The surface this binder covers on the heat-shock protein Hsp20 is a long helix near the start of the target's chain. Leucines, isoleucines, a methionine and phenylalanines run along it, with polar and charged side chains among them. The binder, a helical miniprotein of 94 residues, begins with its first two helices laid against this stretch.

The target sequence: MHSNSLLDQIRKINLEMEHHFYRLFSPKHHLQSLPEERWQPYTDVYETKDAVVIKMELAGVKKEDLSVKLYENRLTIRGDRRDSAHAEKRIYHQVEINYSEFERVIILPETVREQAIKAEHKDGFLSITILKEPAQAVDKTLEIKVE

The starting binder: SEEEKEKENKALIEALETLIRLLKISVEFAKEEENLPLIKEVINLGEYYFQEFLKFAPKNHKKIDELIEEIIKLLEKLIEIYEKKKKEKEEKEQ

This is the structural model for those sequences.
Amino acid sequence: MHSNSLLDQIRKINLEMEHHFYRLFSPKHHLQSLPEERWQPYTDVYETKDAVVIKMELAGVKKEDLSVKLYENRLTIRGDRRDSAHAEKRIYHQVEINYSEFERVIILPETVREQAIKAEHKDGFLSITILKEPAQAVDKTLEIKVE
Amino acid sequence: SEEEKEKENKALIEALETLIRLLKISVEFAKEEENLPLIKEVINLGEYYFQEFLKFAPKNHKKIDELIEEIIKLLEKLIEIYEKKKKEKEEKEQ
């Protein structure tokens, strides 16, 4: 009898169900409450002699779905990874890629000038470079253009 | 908006169709399986997804209503198999 094989099929389809569940209950549809279901992009923060660099893995996120904002020493990165290929019926055998909104807040050691920050989205990575220069406090939210 | 509602209905149809696939295999699993707690877990999983997806069901949508009716029938069959095996096991332990 093949009950273990049938159980494996159930487990595989359940992975597909998690994808459908995510699509219907995404944050843009209503409040998201479960941290394990939210996408948390892998992020490195490192320092060179002249700069602090934030490098974030954002494969599949378009520039127009990405927001980088600075207020004082708080850098807020928001985005949305959308699954654009749902015109055809799918039979999933494994589902691990998370398509959801995300938000990361990074506290910088000091306030920085707008001209000292550059953002680049390339090869599935967002790189934000912050030059180490004396800066004055910024009392407005700055929007950083992502190149 | 009307576009957001259409996208939601399309996503719901895909979810319900996948749930039907899950339940059909679950019925075959329940026929073969002797582990009652495991069968119950599979029933609970199907019921959980169904209840959650029903929150998005529009009024008077022919395709969605048809899928809902099929899911109800499959859940009833699955529960029937479980209860029959549960009764048989209780009788053997007498």

Every structure and outcome here is a computed prediction, with no measured affinity behind it. Each candidate makes substitutions in the binder and is compared with the current lead, which at first is the starting design.

The first candidate changes phenylalanine 29 to isoleucine and tyrosine 48 to valine, and predicted affinity decreases. Binder Phe29 lay against the target's Ser3, Leu6, Leu7 and Ile10, while binder Tyr48 rested on target Phe21. Losing aromatic surface could matter at either site, but the candidate has no reliable pose to show which.

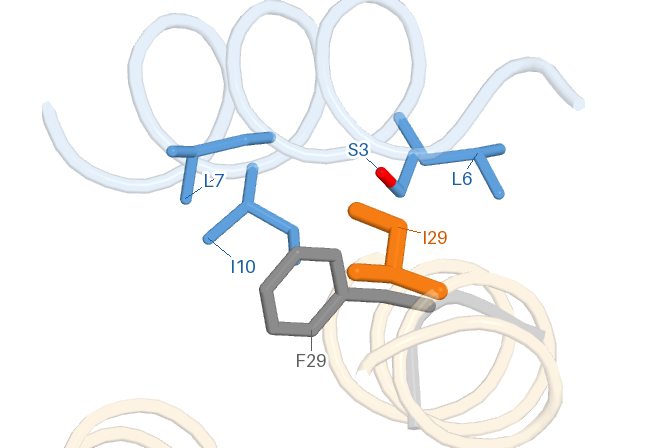
Phenylalanine 29 to isoleucine, overlaid on the earlier pose near target Leu6, Leu7 and Ile10, with the old side chain gray, the new one orange and target residues blue. Only one of the repeated predictions is pictured each time, with dashes for its possible hydrogen bonds; the discussion ignores those that don't recur across predictions.

Changing leucine 12 to valine and alanine 15 to isoleucine is predicted to be harmful. These first-helix residues met the target's Leu24 and His20, respectively. Valine may fall short, or isoleucine may crowd a spot that suits alanine, though the model cannot place this binder with confidence.

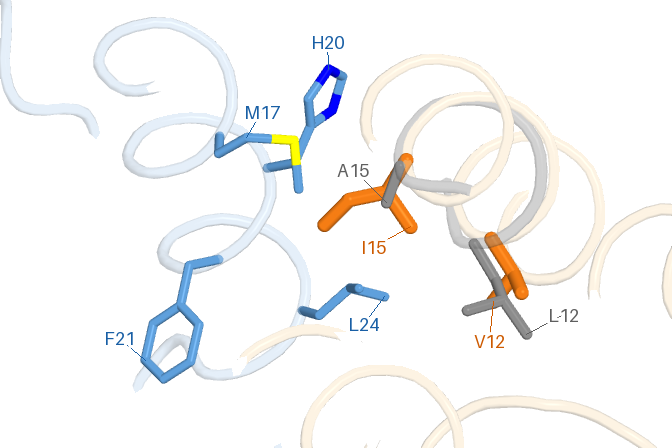
Leucine 12 to valine and alanine 15 to isoleucine, overlaid on the earlier pose near target His20 and Leu24.

With glutamate 32 to aspartate, predicted affinity falls. The glutamate, at the end of the binder's first helix, touched target Met1. Aspartate keeps the charge but is shorter and less comfortable in a helix, either of which might count. No dependable pose emerges, and the starting design remains the lead.

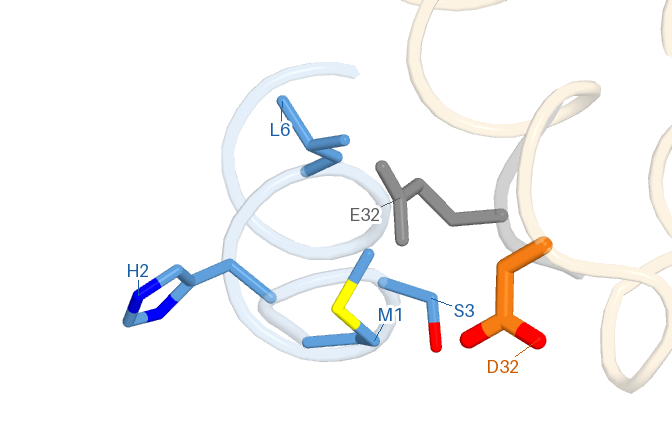
Glutamate 32 to aspartate, overlaid on the earlier pose near target Met1, His2, Ser3 and Leu6.

Asparagine 35 to serine, together with glutamate 41 to methionine, is predicted to be helpful. Neither original residue had a steady contact, and the loop serine has none either. Met41, on the binder's second helix, now grazes the target's Ile107, Leu108 and Pro109, where a strand runs into a loop. Binder Pro37 also reaches target Pro109, and binder Lys55 meets target Phe25. The interface seems to be spreading onto a second hydrophobic patch, and both substitutions enter the current lead.

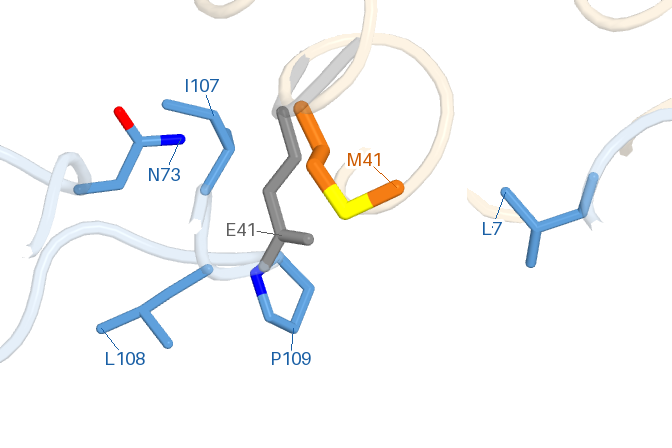
Glutamate 41 to methionine near target Ile107, Leu108 and Pro109, with the old binder overlaid on the new pose.

Glutamate 32 to glutamine is predicted to be harmless, with no gain. Both side chains only brush the target's His2, Ser3 and Leu6. Set beside the aspartate result, this suggests that length or helix preference matters more here than charge. The lead keeps its glutamate.

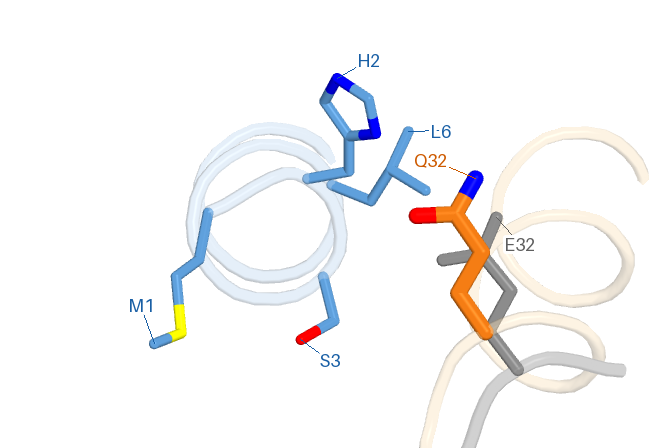
Glutamate 32 to glutamine beside target His2, Ser3 and Leu6.

Predicted affinity increases with proline 37 to threonine, early in the binder's second helix. Threonine retains the contact with target Pro109 and also settles against target Glu47, forming a hydrogen bond to it. Unlike proline, it can donate such a bond, which plausibly suits this polar edge of the patch. Thr37 is carried forward.

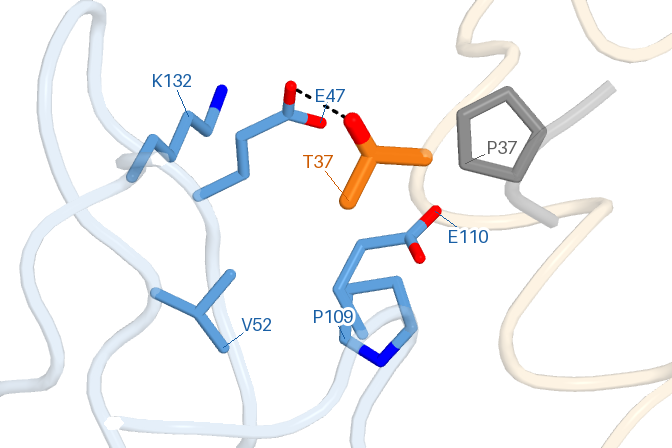
Proline 37 to threonine near target Glu47 and Pro109.

Leucine 19 to tyrosine leaves predicted affinity about where it was. Either residue leans from the binder's first helix onto target Met17, and small contact gains elsewhere come with small losses. The ring finds no new partner, and Leu19 stays.

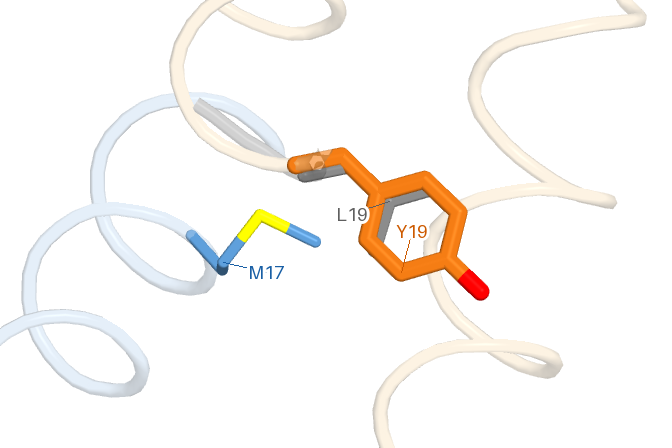
Leucine 19 to tyrosine beside target Met17.

The next candidate combines glutamate 33 to tyrosine with phenylalanine 56 to leucine, and predicted affinity drops sharply. The binder adopts a different pose. Its position 56 leaves the target's Leu24 and Phe25 for Leu6, far along the helix, and loop position 33 loses its faint touch on target Ser3. The phenylalanine may help hold the binder in register, but the two effects cannot be separated.

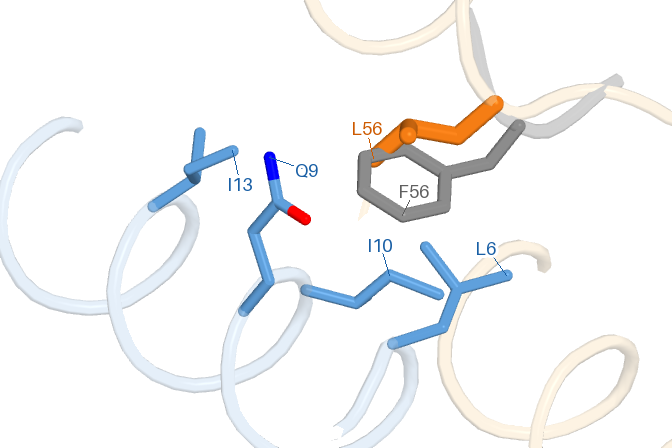
Phenylalanine 56 to leucine near target Leu6, Gln9, Ile10 and Ile13, with the old binder overlaid on the new pose.

Making isoleucine 25 to leucine, glutamate 33 to leucine, tyrosine 48 to phenylalanine and tyrosine 49 to valine all at once is predicted to be very harmful. In the lead, binder Ile25 covers the target helix around Ile10, and Glu33 hardly engages. Binder Tyr48 spans target Phe21 and the strand residues Arg74, Val105 and Ile107, while binder Tyr49 hydrogen-bonds to target Asn14 and lies on Met17 and Phe21. The tyrosines look like the costliest losses, although no trustworthy pose is available to confirm it.

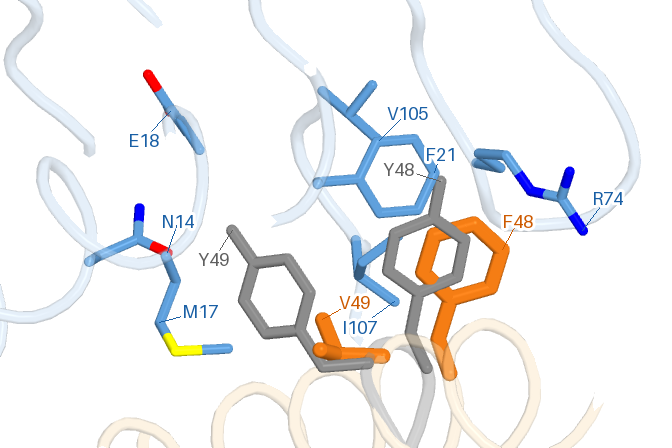
Tyrosine 48 to phenylalanine and tyrosine 49 to valine, overlaid on the earlier pose near target Asn14, Met17, Phe21, Arg74 and Ile107.

For phenylalanine 56 to tryptophan, the prediction is a harmless swap. The larger ring sits on the same target residues, Leu24 and Phe25, and binder Phe53 picks up a contact with the latter. This end of the second helix appears to have spare room but little more to offer, so the lead is unchanged.

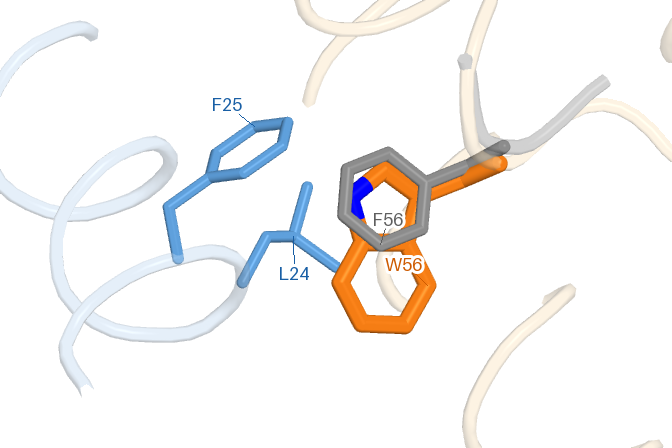
Phenylalanine 56 to tryptophan against target Leu24 and Phe25.

Phenylalanine 53 to methionine raises predicted affinity. The methionine keeps the target's Met17 and Phe21 as partners and gives up Leu24, while binder Tyr49 nestles against target Asn14. A flexible chain may let the helices settle together better than a rigid ring does, though the contacts alone do not establish that. Met53 joins the current lead.

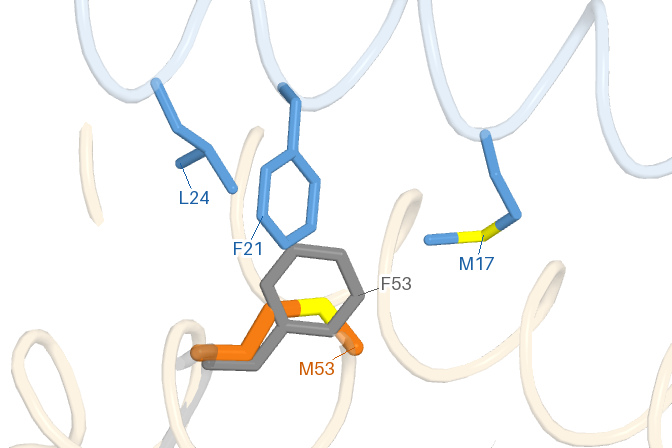
Phenylalanine 53 to methionine near target Met17, Phe21 and Leu24.

Reverting methionine 41 to glutamate brings a large decrease in predicted affinity. By now the methionine is tucked against the target's Val52, Leu108 and Pro109, and without it the model finds no convincing pose. Burying a charge among these nonpolar residues is probably costly. Because this substitution stands alone, it shows that the lead depends on Met41.

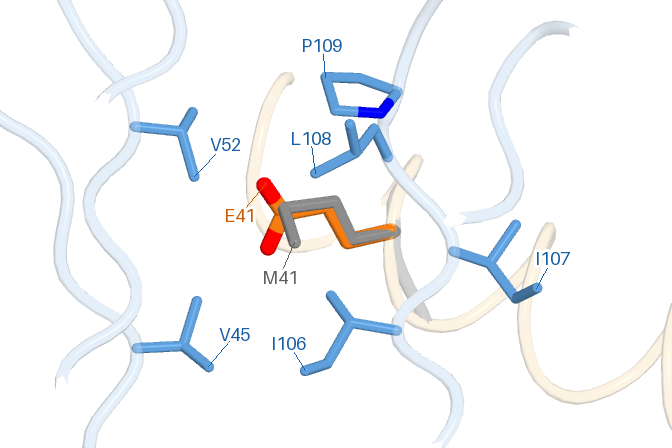
Methionine 41 to glutamate, overlaid on the earlier pose near target Val52, Leu108 and Pro109.

Glutamate 8 to phenylalanine, isoleucine 25 to valine, phenylalanine 29 to valine and aspartate 65 to asparagine are together predicted to be helpful. Binder Glu8 only skimmed target Leu24, whereas Phe8 presses on Leu24, Phe25 and Leu31. The smaller valines preserve their predecessors' contacts around target Leu6 and Ile10, and position 65, on the third helix, stays clear of the target. Binder Ala11, Glu32 and Leu38 gain packing, while a few contacts fade, including the Thr37 hydrogen bond. No single substitution can claim the improvement, and all four pass into the current lead.

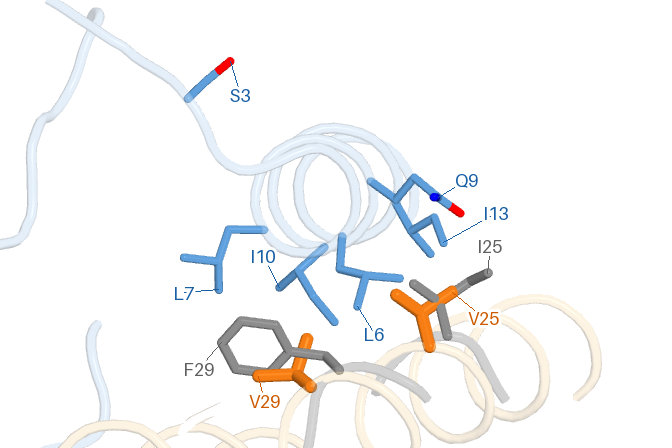
Isoleucine 25 to valine and phenylalanine 29 to valine near target Leu6, Leu7, Gln9 and Ile10.

Predicted affinity declines with alanine 11 to leucine plus leucine 38 to valine. Binder position 11 still meets target Leu24, but the shorter Val38 scarcely reaches target Leu7. Binder Met41 also slips off target Val52 and Leu108, so a loosened grip on that patch may be the cause.

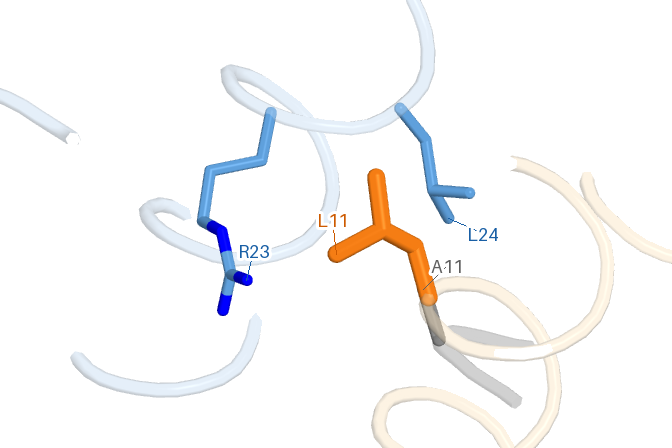
Alanine 11 to leucine near target Arg23 and Leu24.

Leucine 22 to isoleucine with tyrosine 49 to tryptophan is predicted to be strongly harmful. Binder Ile22 still touches the target's Ile10 and Ile13 and adds Asn14. Binder Trp49 keeps the hydrogen bond to Asn14, with its packing shifted toward target Glu18. The contacts mostly survive and do not explain so large a loss.

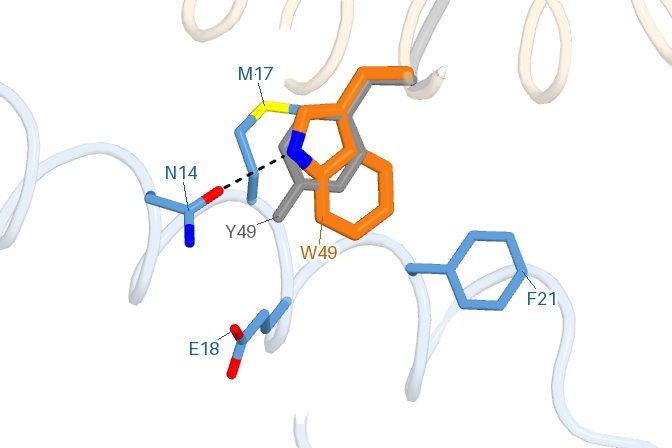
Tyrosine 49 to tryptophan among target Asn14, Met17, Glu18 and Phe21.

On its own, leucine 22 to asparagine lowers predicted affinity steeply. The leucine reaches from the middle of the binder's first helix to the target's Ile10 and Ile13, which offer a polar amide no hydrogen-bonding side chains. That mismatch is the likely problem, although the resulting pose is too uncertain to inspect.

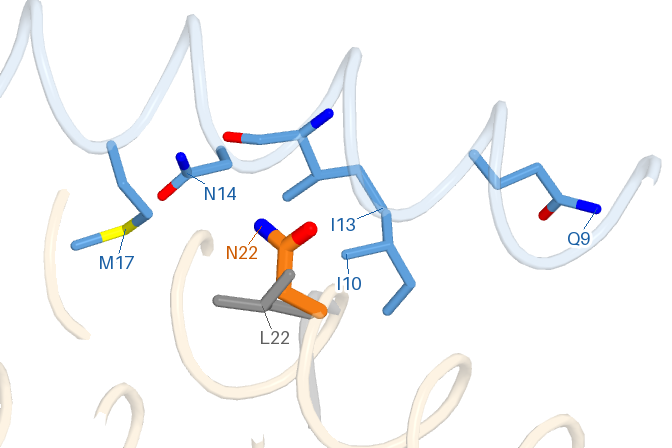
Leucine 22 to asparagine, overlaid on the earlier pose near target Ile10 and Ile13.

Another candidate makes leucine 22 to phenylalanine, asparagine 44 to aspartate, tyrosine 48 to phenylalanine and glutamate 52 to glutamine, and predicted affinity plunges. Binder Phe22 keeps the leucine's partners, but the second helix lets go of the target's strands. Binder Asn44 had packed against target Ile107 and hydrogen-bonded to the backbone of Leu108 and Pro109, whereas aspartate, lacking the amide donor, holds no steady contact. Binder Phe48 only grazes target Phe21, and the salt bridges from binder Glu52 to target Arg74 and binder Lys40 to target Glu110 disappear. These polar groups probably work together to position the helix.

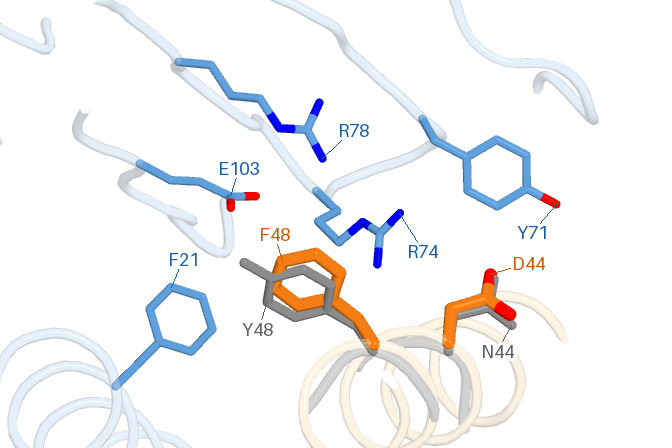
Tyrosine 48 to phenylalanine and asparagine 44 to aspartate, with target Phe21 and Arg74 drawn and the old binder overlaid on the new pose.

Phenylalanine 8 to isoleucine is predicted to be harmless. The isoleucine trades the target's Leu24, Phe25 and Leu31 for His30, while binder Glu52, Met53 and Phe56 gain contacts along the target helix. The ring therefore seems dispensable, but with no improvement the lead retains it.

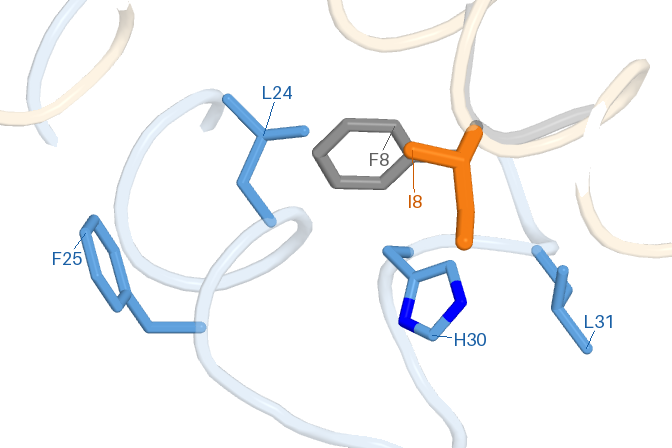
Phenylalanine 8 to isoleucine near target Leu24, Phe25, His30 and Leu31.

The best design overall is thus the current lead, which differs from the start by Phe8, Val25, Val29, Ser35, Thr37, Met41, Met53 and Asn65. Its predicted affinity is far higher, and its interface is modelled with confidence.

The final binder: SEEEKEKFNKALIEALETLIRLLKVSVEVAKEEESLTLIKMVINLGEYYFQEMLKFAPKNHKKINELIEEIIKLLEKLIEIYEKKKKEKEEKEQ

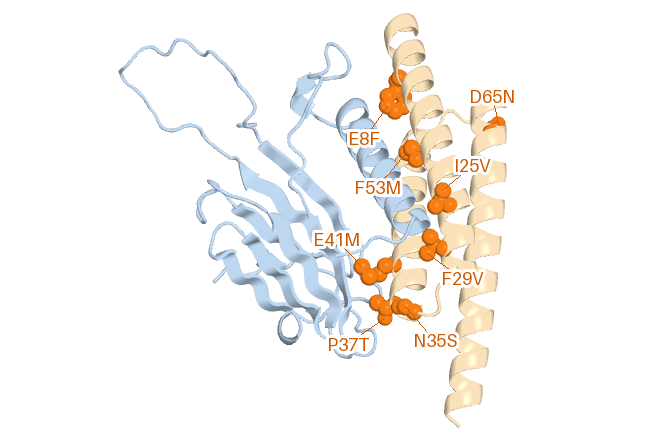
The final complex, with the target pale blue, the binder pale orange and side chains that differ from the start shown as orange spheres.

The predictions favor a binder that grips both the target's long helix and the neighboring strands and loop. Along the helix, they favor leucine at binder position 22 against target Ile10 and Ile13, methionine at 53 beside target Phe21, and an aromatic residue at 56 near target Phe25. Valines suffice at binder positions 25 and 29, and positions 8 and 19 allow some variety.

On the second patch, the clearest preferences are hydrophobic Met41 against target Val52, Leu108 and Pro109, and threonine over proline at binder position 37. Binder Asn44, Tyr48, Tyr49 and Glu52 also look worth keeping for their mix of packing, hydrogen bonds and a salt bridge, though they were only ever changed alongside other residues. The predictions warn against a negative charge at binder position 41, a polar side chain at 22, aspartate at 32, and combinations that strip the second helix of its polar links to the target.